# Fitting a nanobody to the strands of a bacterial cupin

This site on a bacterial cupin poses a problem of mixed chemistry. Tryptophans, phenylalanines and an isoleucine offer greasy surface, but glutamates and lysines lie among them. A binder has to cover the first kind without stranding the charges of the second.

The target sequence: MKKITVKRLEDEELCKRGIFSWPIWEKEVSKFSWIYSEEEACYIVDGKATVTPLDGQHAISVSSGDYVVFPAGLECIWEIHEAIKKHFNFE

The starting binder, a 118-residue nanobody: QVKLEESGGGLVQAGGSLRLSCAASGRTFSDLSFGWFRQTPGKERELVAAIGRDGSRTHYADSVKGRFTISRDNAKSTVYLQMNSLKPEDTAVYYCAAQDMRIAKTYWGPGTQVTVSS

Modelled complex:
């Protein structure tokens, strides 16, 4: 099962998890395919993107403030509409 | 910019084993994560196994868990797929894919045929 989860976490929870200490990834407006060899949790600081799983699941939109978990084994297409800045961590 | 070349495919009896290799060149191997995919005619390509950049995290399709093992050897710039207890349904062209997170790019090898006879 390869479901993407999206949540909005309260500021207190973001701090408790240490999310803002996670490494930063940035990417300009672009479109690319991606394979998740491992689960990735991330927090979107800025930007907007659509992530479309290749297994037929519905595409999701991600934007500033979203906490997103991408499951291991997911294949998808990222389409970045506004340059992304995110904190990320592998679980 | 990354060149991948698979080897080790061939014909094998059901219950047998093969080890596929994927040699990578062109970029620093340690920056890449890898996956093995397979495809049969008329069907969509499917992920078989994947390995992260440091090798500590792996993922397997349910159909191959317990039978296949992905690994990487940084000194040889090579990723392996050890395939044990092969079944006729494992027959496919197997492709290696490499991903560079820094530039969000995926590279593919030309594929190697694996045929499992009953």
């Amino acid at each position: 099962m390869k479901k993407i989860t999206v949540k909005r976490l309260e500021d207190e929870e973001l701090c408790k998890r240490g999310i803002f200490s996670w490494p930063i990834w940035e990417k300009e407006v672009s479109k690319f395919s991606w394979i998740y060899s491992e689960e990735e949790a991330c927090y979107i600081v800025d930007g907007k993107a659509t992530v479309t799983p290749l297994d037929g699941q519905h595409a999701i939109s991600v934007s500033s403030g979203d906490y997103v978990v991408f499951p291991a084994g997911l294949e998808c297409i990222w389409e970045i509409h506004e340059a992304i800045k995110k904190h990320f961590n592998f679980e | 910019q990354v060149k991948l070349e698979e080897s080790g495919g061939g014909l094998v009896q059901a219950g047998g084993s093969l080890r596929l290799s994927c040699a990578a060149s062109g970029r620093t191997f340690s920056d890449l994560s890898f996956g093995w995919f397979r495809q049969t005619p008329g069907k969509e390509r499917e992920l078989v196994a994947a390995i992260g950049r440091d090798g500590s995290r792996t993922h397997y399709a349910d159909s191959v868990k317990g039978r296949f093992t992905i690994s990487r050897d940084n000194a040889k710039s090579t990723v392996y797929l050890q395939m044990n207890s092969l079944k006729p349904e494992d027959t496919a062209v197997y492709y290696c894919a490499a991903q560079d997170m820094r530039i969000a790019k995926t590279y593919w090898g030309p594929g190697t045929q694996v045929t499992v006879s009953s």

Numbering runs sequentially along each chain and follows no antibody scheme. All structures and binding effects here are computed estimates, untested by experiment.

At the outset, the binder's CDR3 loop lies against the target's Trp25, Lys27, Phe32, Trp34, Ile35 and Phe88. Its CDR2 reaches the target's Ser37, Glu38 and Phe90, while framework residues Phe37 and Leu47 lean on target Ile35. Each step makes one or more swaps in the incumbent, the best design so far, and is judged against it.

## CDR3 and its neighbouring loops

Q: Would R57Q, Q99N and T106V together disrupt binding?

A: Yes, predicted binding declines. In the incumbent, Arg57 forms a salt bridge with target Glu38, Gln99 hydrogen-bonds to the backbone of target Ile35, and Thr106 grazes the same strand. The variant has no reliable modelled placement. Lost charge or shorter reach could be responsible, but the swaps cannot be separated.

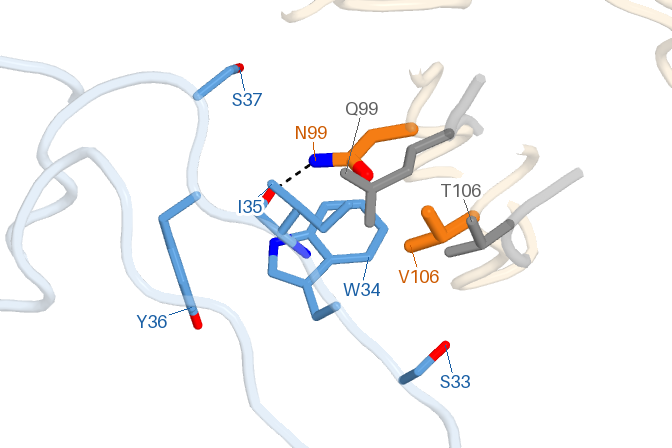
Q99N and T106V near target Trp34, Ile35 and Ser37, with old side chains gray, new ones orange and target residues blue. The close-ups each come from a single predicted structure, whose polar contacts are dashed; some don't hold up in repeat predictions, and the text doesn't count them.

Q: Is binding lost with R53L, D100E and A104T?

A: No, it is predicted to hold, and the incumbent stays. The binder's residue 53 trades contact with target Phe90 for a backbone hydrogen bond to Glu38. Its Thr104 keeps alanine's contacts with target Lys27 and Phe32, adding Trp25 and a hydrogen bond to Lys27. Its Glu100, like the aspartate, only brushes target Trp34. Gains and losses may cancel.

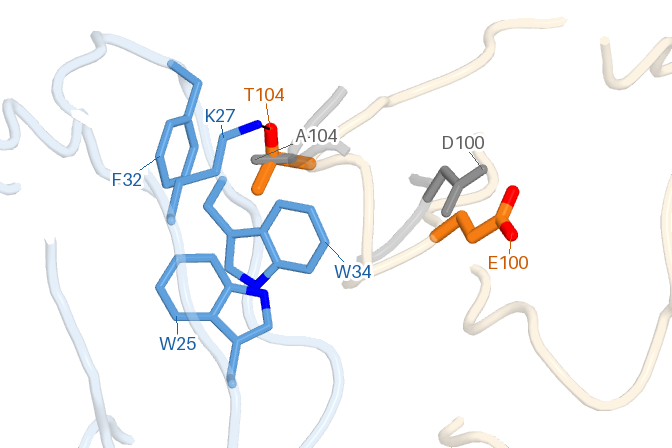
A104T and D100E beside target Trp25, Lys27, Phe32 and Trp34.

Q: Imagine the incumbent with only D100N. How would its affinity compare?

A: Predicted affinity is far lower, with no dependable docked arrangement. The binder's Asp100 hardly meets target Trp34, so contacts do not explain this. Since glutamate was tolerated in step 2, the negative charge may help shape CDR3.

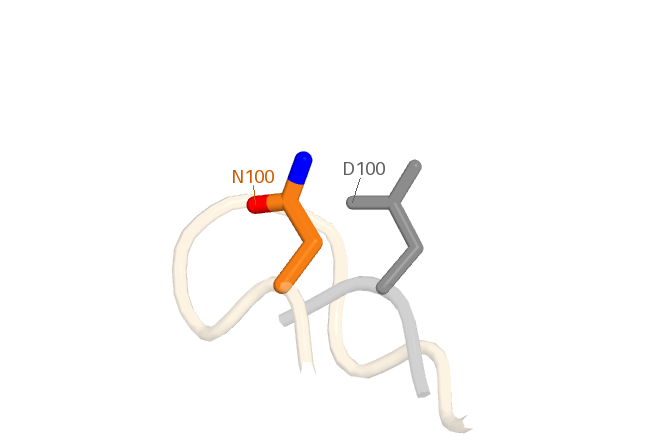
D100N, with no target residue near enough to draw.

Q: What is the expected outcome of Q99I, M101V and I103W?

A: Probably much diminished binding. The incumbent's Met101 rests on target Trp25, Trp34 and Phe88, and the backbones of its Met101 and Ile103 hydrogen-bond to target Trp25 and Lys27. The variant finds no settled position. Valine has less reach, tryptophan adds bulk and isoleucine lacks Gln99's amide, so any of them could contribute.

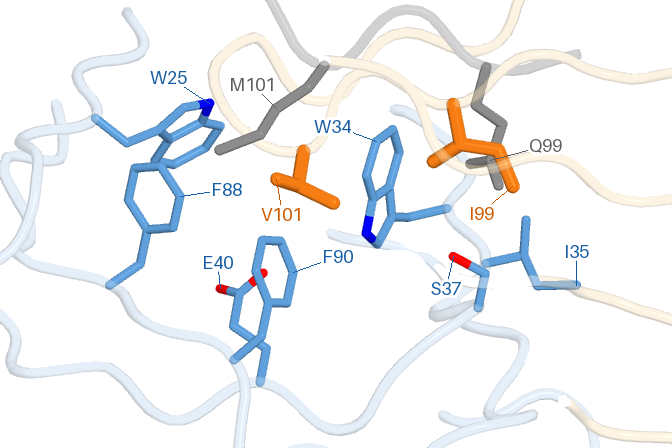
M101V and Q99I among target Trp25, Trp34, Ile35 and Phe88.

Q: Is the S33E variant, altered in CDR1, predicted to be the better binder?

A: No, it is predicted worse. The binder's Ser33 just reaches target Ser37, and with glutamate the complex becomes uncertain. A longer acid may be unwelcome so near target Glu38.

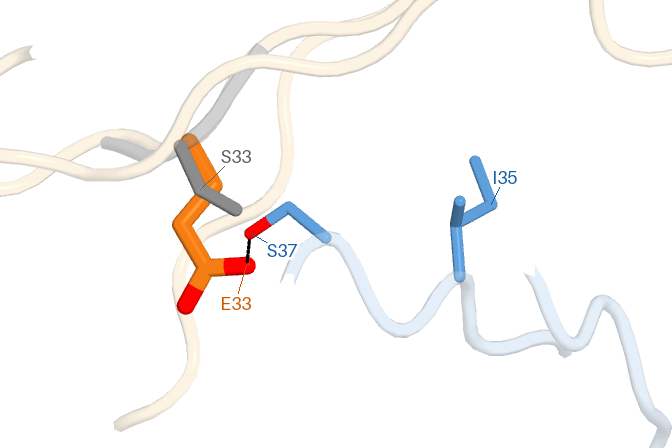
S33E next to target Ile35 and Ser37.

Q: With R57L, would you call the result a stronger or weaker binder?

A: Much weaker, by prediction, and without a trustworthy pose. Leucine cannot reproduce the salt bridge from binder Arg57 to target Glu38, and plausibly suits this acidic patch poorly.

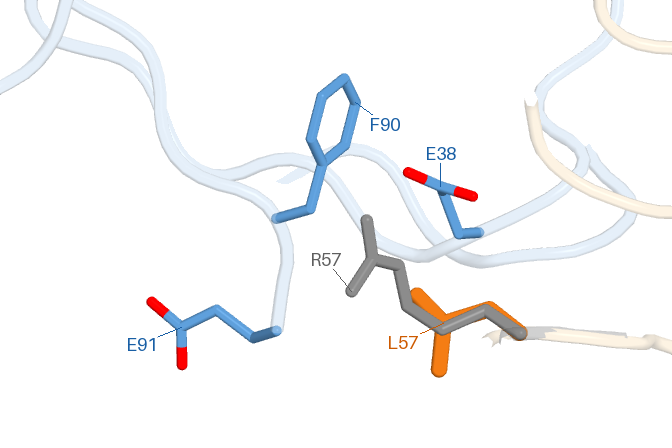
R57L, overlaid on the earlier design's pose, near target Glu38, Phe90 and Glu91.

Q: Would G52D, D100S and A104S disrupt binding?

A: Yes, the model predicts a severe loss and cannot place the binder convincingly. The incumbent's Gly52 skims target Ser37 and Glu38, so aspartate there may be repelled. The variant also gives up Asp100's charge and makes residue 104, which lay on target Lys27 and Phe32, more polar. No single swap can be blamed.

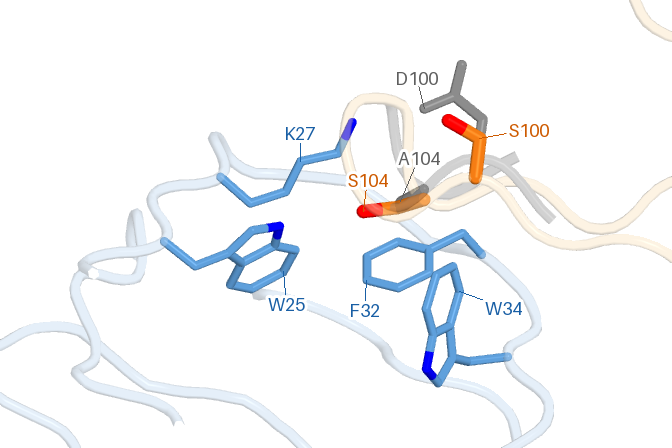
A104S and D100S near target Trp25, Lys27, Phe32 and Trp34.

Q: Is binding lost with A97S, at the base of CDR3?

A: No, predicted binding improves, and this variant becomes the incumbent. The binder's Ala97 lightly touched target Ile35, whereas Ser97 has no lasting target contact. Elsewhere, binder Arg57 gains contact with target Glu91. The effect seems indirect, perhaps a shift in how the loop sits.

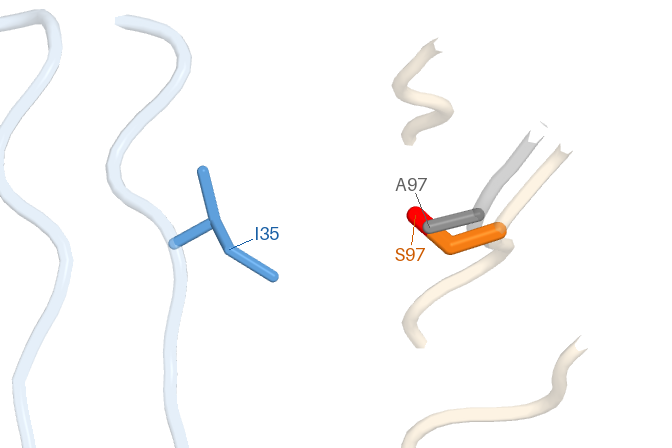
A97S beside target Ile35.

## CDR3 at the aromatic cluster

Q: Suppose only M101Y separates a variant from the incumbent. How would affinity compare?

A: It is predicted to be lower. The binder's Tyr101 keeps methionine's contacts with target Trp25, Trp34, Phe88 and Phe90, and adds hydrogen bonds to Glu40 and Lys86. However, while binder Arg53 gains contact with target Phe90, Arg57 loses its salt bridge to target Glu38. Fitting the ring here may carry a cost at CDR2.

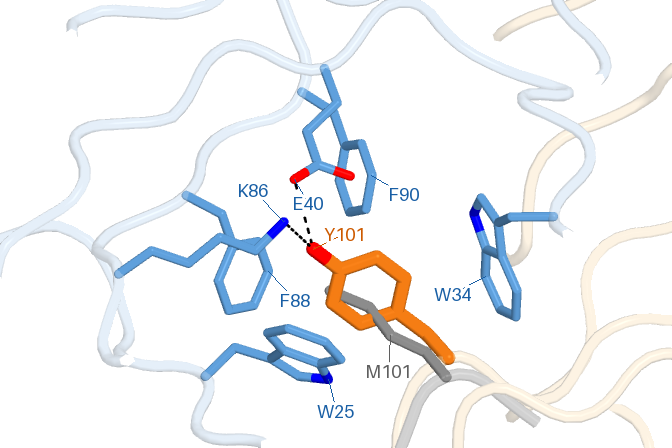
M101Y among target Trp25, Trp34, Glu40, Lys86 and Phe88.

Q: What outcome is expected from M101R?

A: Probably unchanged binding, so Met101 stays. Arginine's long chain covers the same aromatics, and its tip pairs with target Glu40 but sits close to the positive Lys86. Attraction and repulsion may offset each other, even with a new salt bridge from binder Arg45 to target Glu75.

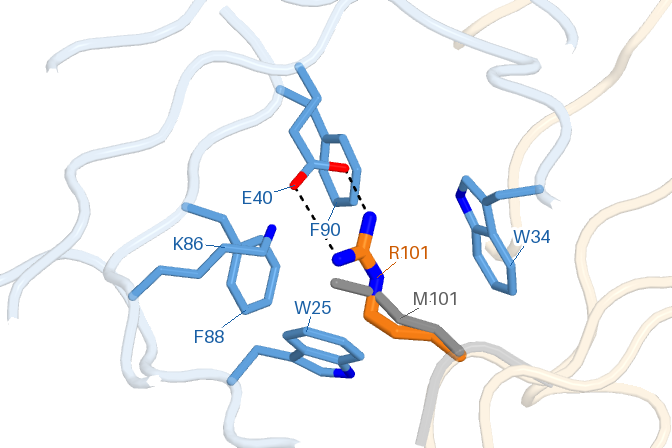
M101R with target Trp25, Trp34, Glu40, Lys86 and Phe88.

Q: Does A104R make the better predicted binder?

A: No, a far worse one, with no credible pose. The incumbent's Ala104 sits against target Phe32. Threonine fitted here in step 2, but arginine is probably too large, and it brings positive charge near target Lys27.

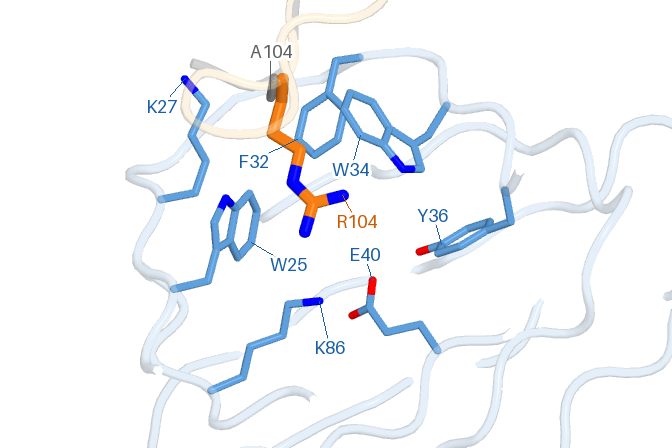
A104R, overlaid on the earlier design's pose, near target Trp25, Lys27, Phe32 and Trp34.

## CDR2 at the acidic patch, alone and with CDR3

Q: Would G52A give a stronger or weaker binder?

A: Neither, as modelled, and it is not kept. The added methyl turns the binder's glancing contact into packing against target Glu38. There seems to be room for it, but little to gain.

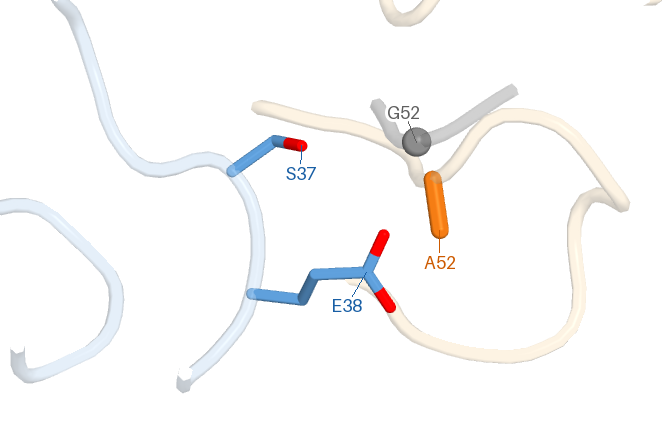
G52A beside target Ser37 and Glu38.

Q: Would R57K disrupt binding?

A: No, predicted binding looks undisturbed, and the incumbent stands. The binder's Lys57 still lies against target Glu38, without arginine's salt bridge or its Glu91 contact, and binder Phe37 loses touch with target Glu75. Set beside leucine's result, this suggests that positive charge matters more than that particular bridge.

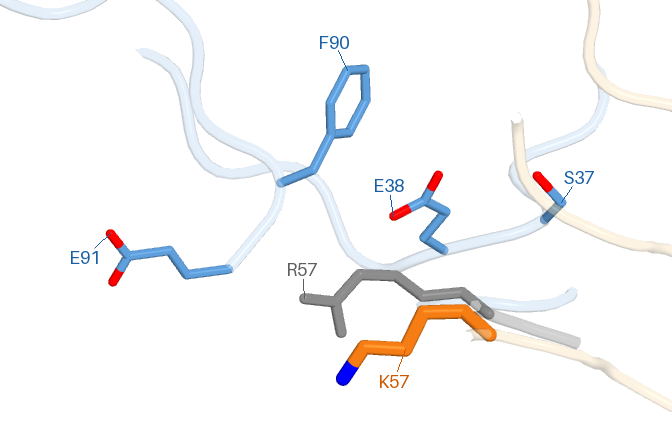
R57K near target Glu38, Phe90 and Glu91.

Q: Is binding lost when G52A, R57K and M101Y are combined?

A: Yes, it is predicted to decline. The binder's Ala52 meets target Glu38, while its Lys57 leaves that residue and hydrogen-bonds to the backbone of Glu91. Its Tyr101 covers the aromatics but makes no hydrogen bond to target Glu40 or Lys86. The result resembles that of M101Y alone, so the CDR2 swaps apparently do not rescue it.

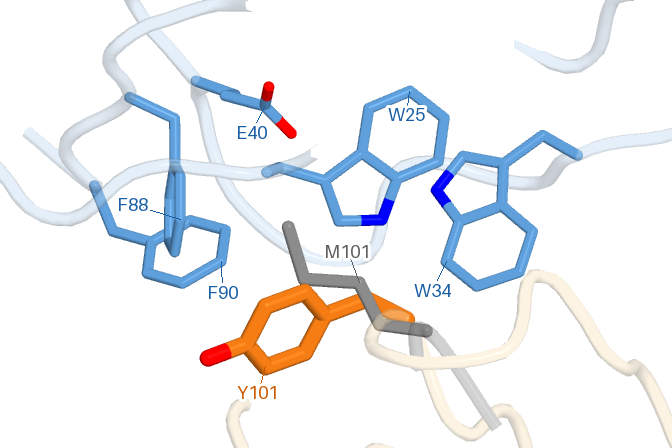
M101Y among target Trp25, Trp34, Glu40, Phe88 and Phe90.

Q: Picture the incumbent with R57K, R102P and T106I. How would its affinity compare?

A: Predicted affinity is higher, and all three swaps carry forward. The binder's Ile106 lies across target Ser33, Trp34 and Ile35, where threonine only grazed Ser33. Its Pro102 brushes target Trp25, replacing an arginine with no stable contact, and its Lys57 keeps Glu38 but drops Glu91.

The binder's Phe34 and Arg53 gain backbone hydrogen bonds to target Ser37 and Glu38, and its Arg45 pairs with target Glu75, although its Gln99 loses the bond to target Ile35. Since R57K alone was neutral, greasy packing at 106 or a stiffer loop at 102 may be helping, but neither is isolated.

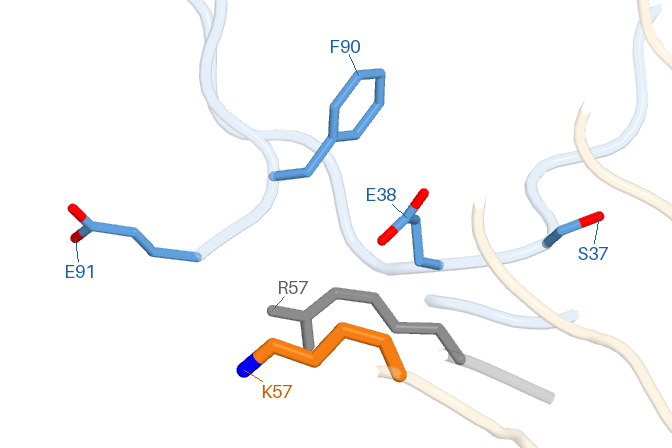
R57K with target Ser37, Glu38, Phe90 and Glu91.

## Position 101 beside Pro102

Q: What is the expected outcome of M101Y in this incumbent?

A: Probably improved binding, and Tyr101 is adopted. As in step 9, the ring covers methionine's four aromatic partners, and the hydroxyl hydrogen-bonds to target Glu40 and Lys86. This time no contact is lost elsewhere, and binder Pro102 gains a backbone hydrogen bond to target Trp25. The reshaped CDR3 may now hold the ring where it fits without strain.

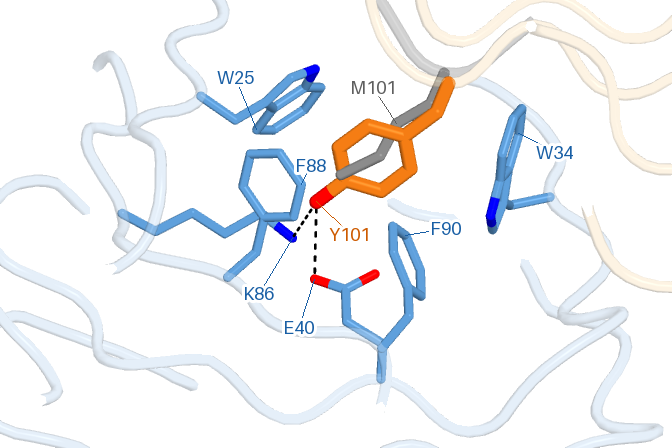
M101Y amid target Trp25, Trp34, Glu40, Lys86 and Phe90.

Q: Is Y101R predicted to give the better binder?

A: No, it is predicted far worse. The binder's Arg101 keeps the aromatic contacts and pairs with target Glu40, but again approaches Lys86. The binder also loses backbone hydrogen bonds from Phe34 to target Ser37 and from Pro102 to target Trp25, along with Arg53's contact with target Phe90. Arginine matched methionine in step 10, but a neutral hydroxyl can serve both target charges, which may explain tyrosine's advantage here.

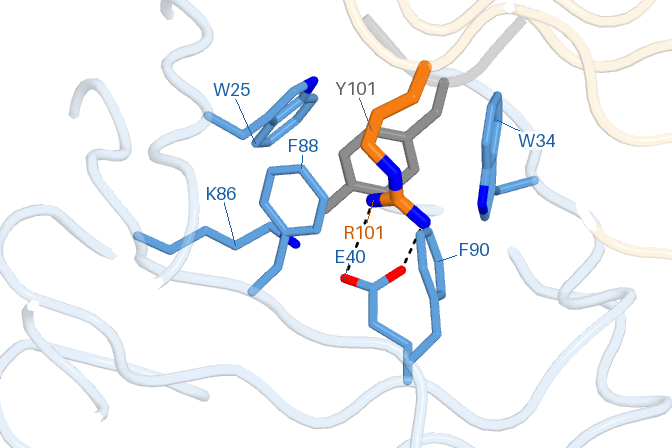
Y101R among target Trp25, Trp34, Glu40, Lys86 and Phe88.

## What this target wants

The best design comes from step 16 and carries R57K, A97S, M101Y, R102P and T106I. It is predicted to bind far better than the start, with moderate confidence in the modelled interface.

Its sequence: QVKLEESGGGLVQAGGSLRLSCAASGRTFSDLSFGWFRQTPGKERELVAAIGRDGSKTHYADSVKGRFTISRDNAKSTVYLQMNSLKPEDTAVYYCSAQDYPIAKIYWGPGTQVTVSS

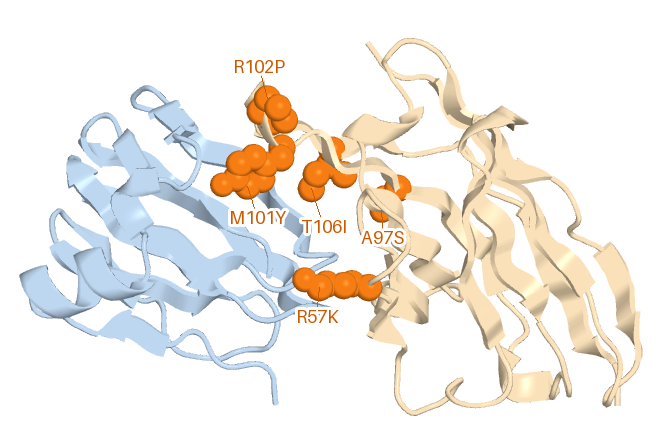
The whole final complex, with the target pale blue, the binder pale orange and side chains that differ from the start as orange spheres.

The predictions favor a CDR3 that covers the target's aromatics and respects the charges beside them. Tyrosine at binder position 101 spans target Trp25, Trp34, Phe88 and Phe90 while bonding to Glu40 and Lys86, but it helps only in the design carrying Pro102, Ile106 and Lys57. The binder's Gln99 and Ile106 cover target Trp34 and Ile35, with framework Phe37 and Trp108 also on Ile35. A small residue suits binder position 104 against target Phe32, and Ser97 appears to help indirectly.

In CDR2, the predictions favor positive side chains facing the target's acids: in the best design, Arg53 pairs with target Glu38 and Lys57 reaches target Glu91. On the binder, they argue against leucine at 57, glutamate at 33, removing the acid at 100, arginine at 104, and replacing a well-seated Tyr101 with arginine.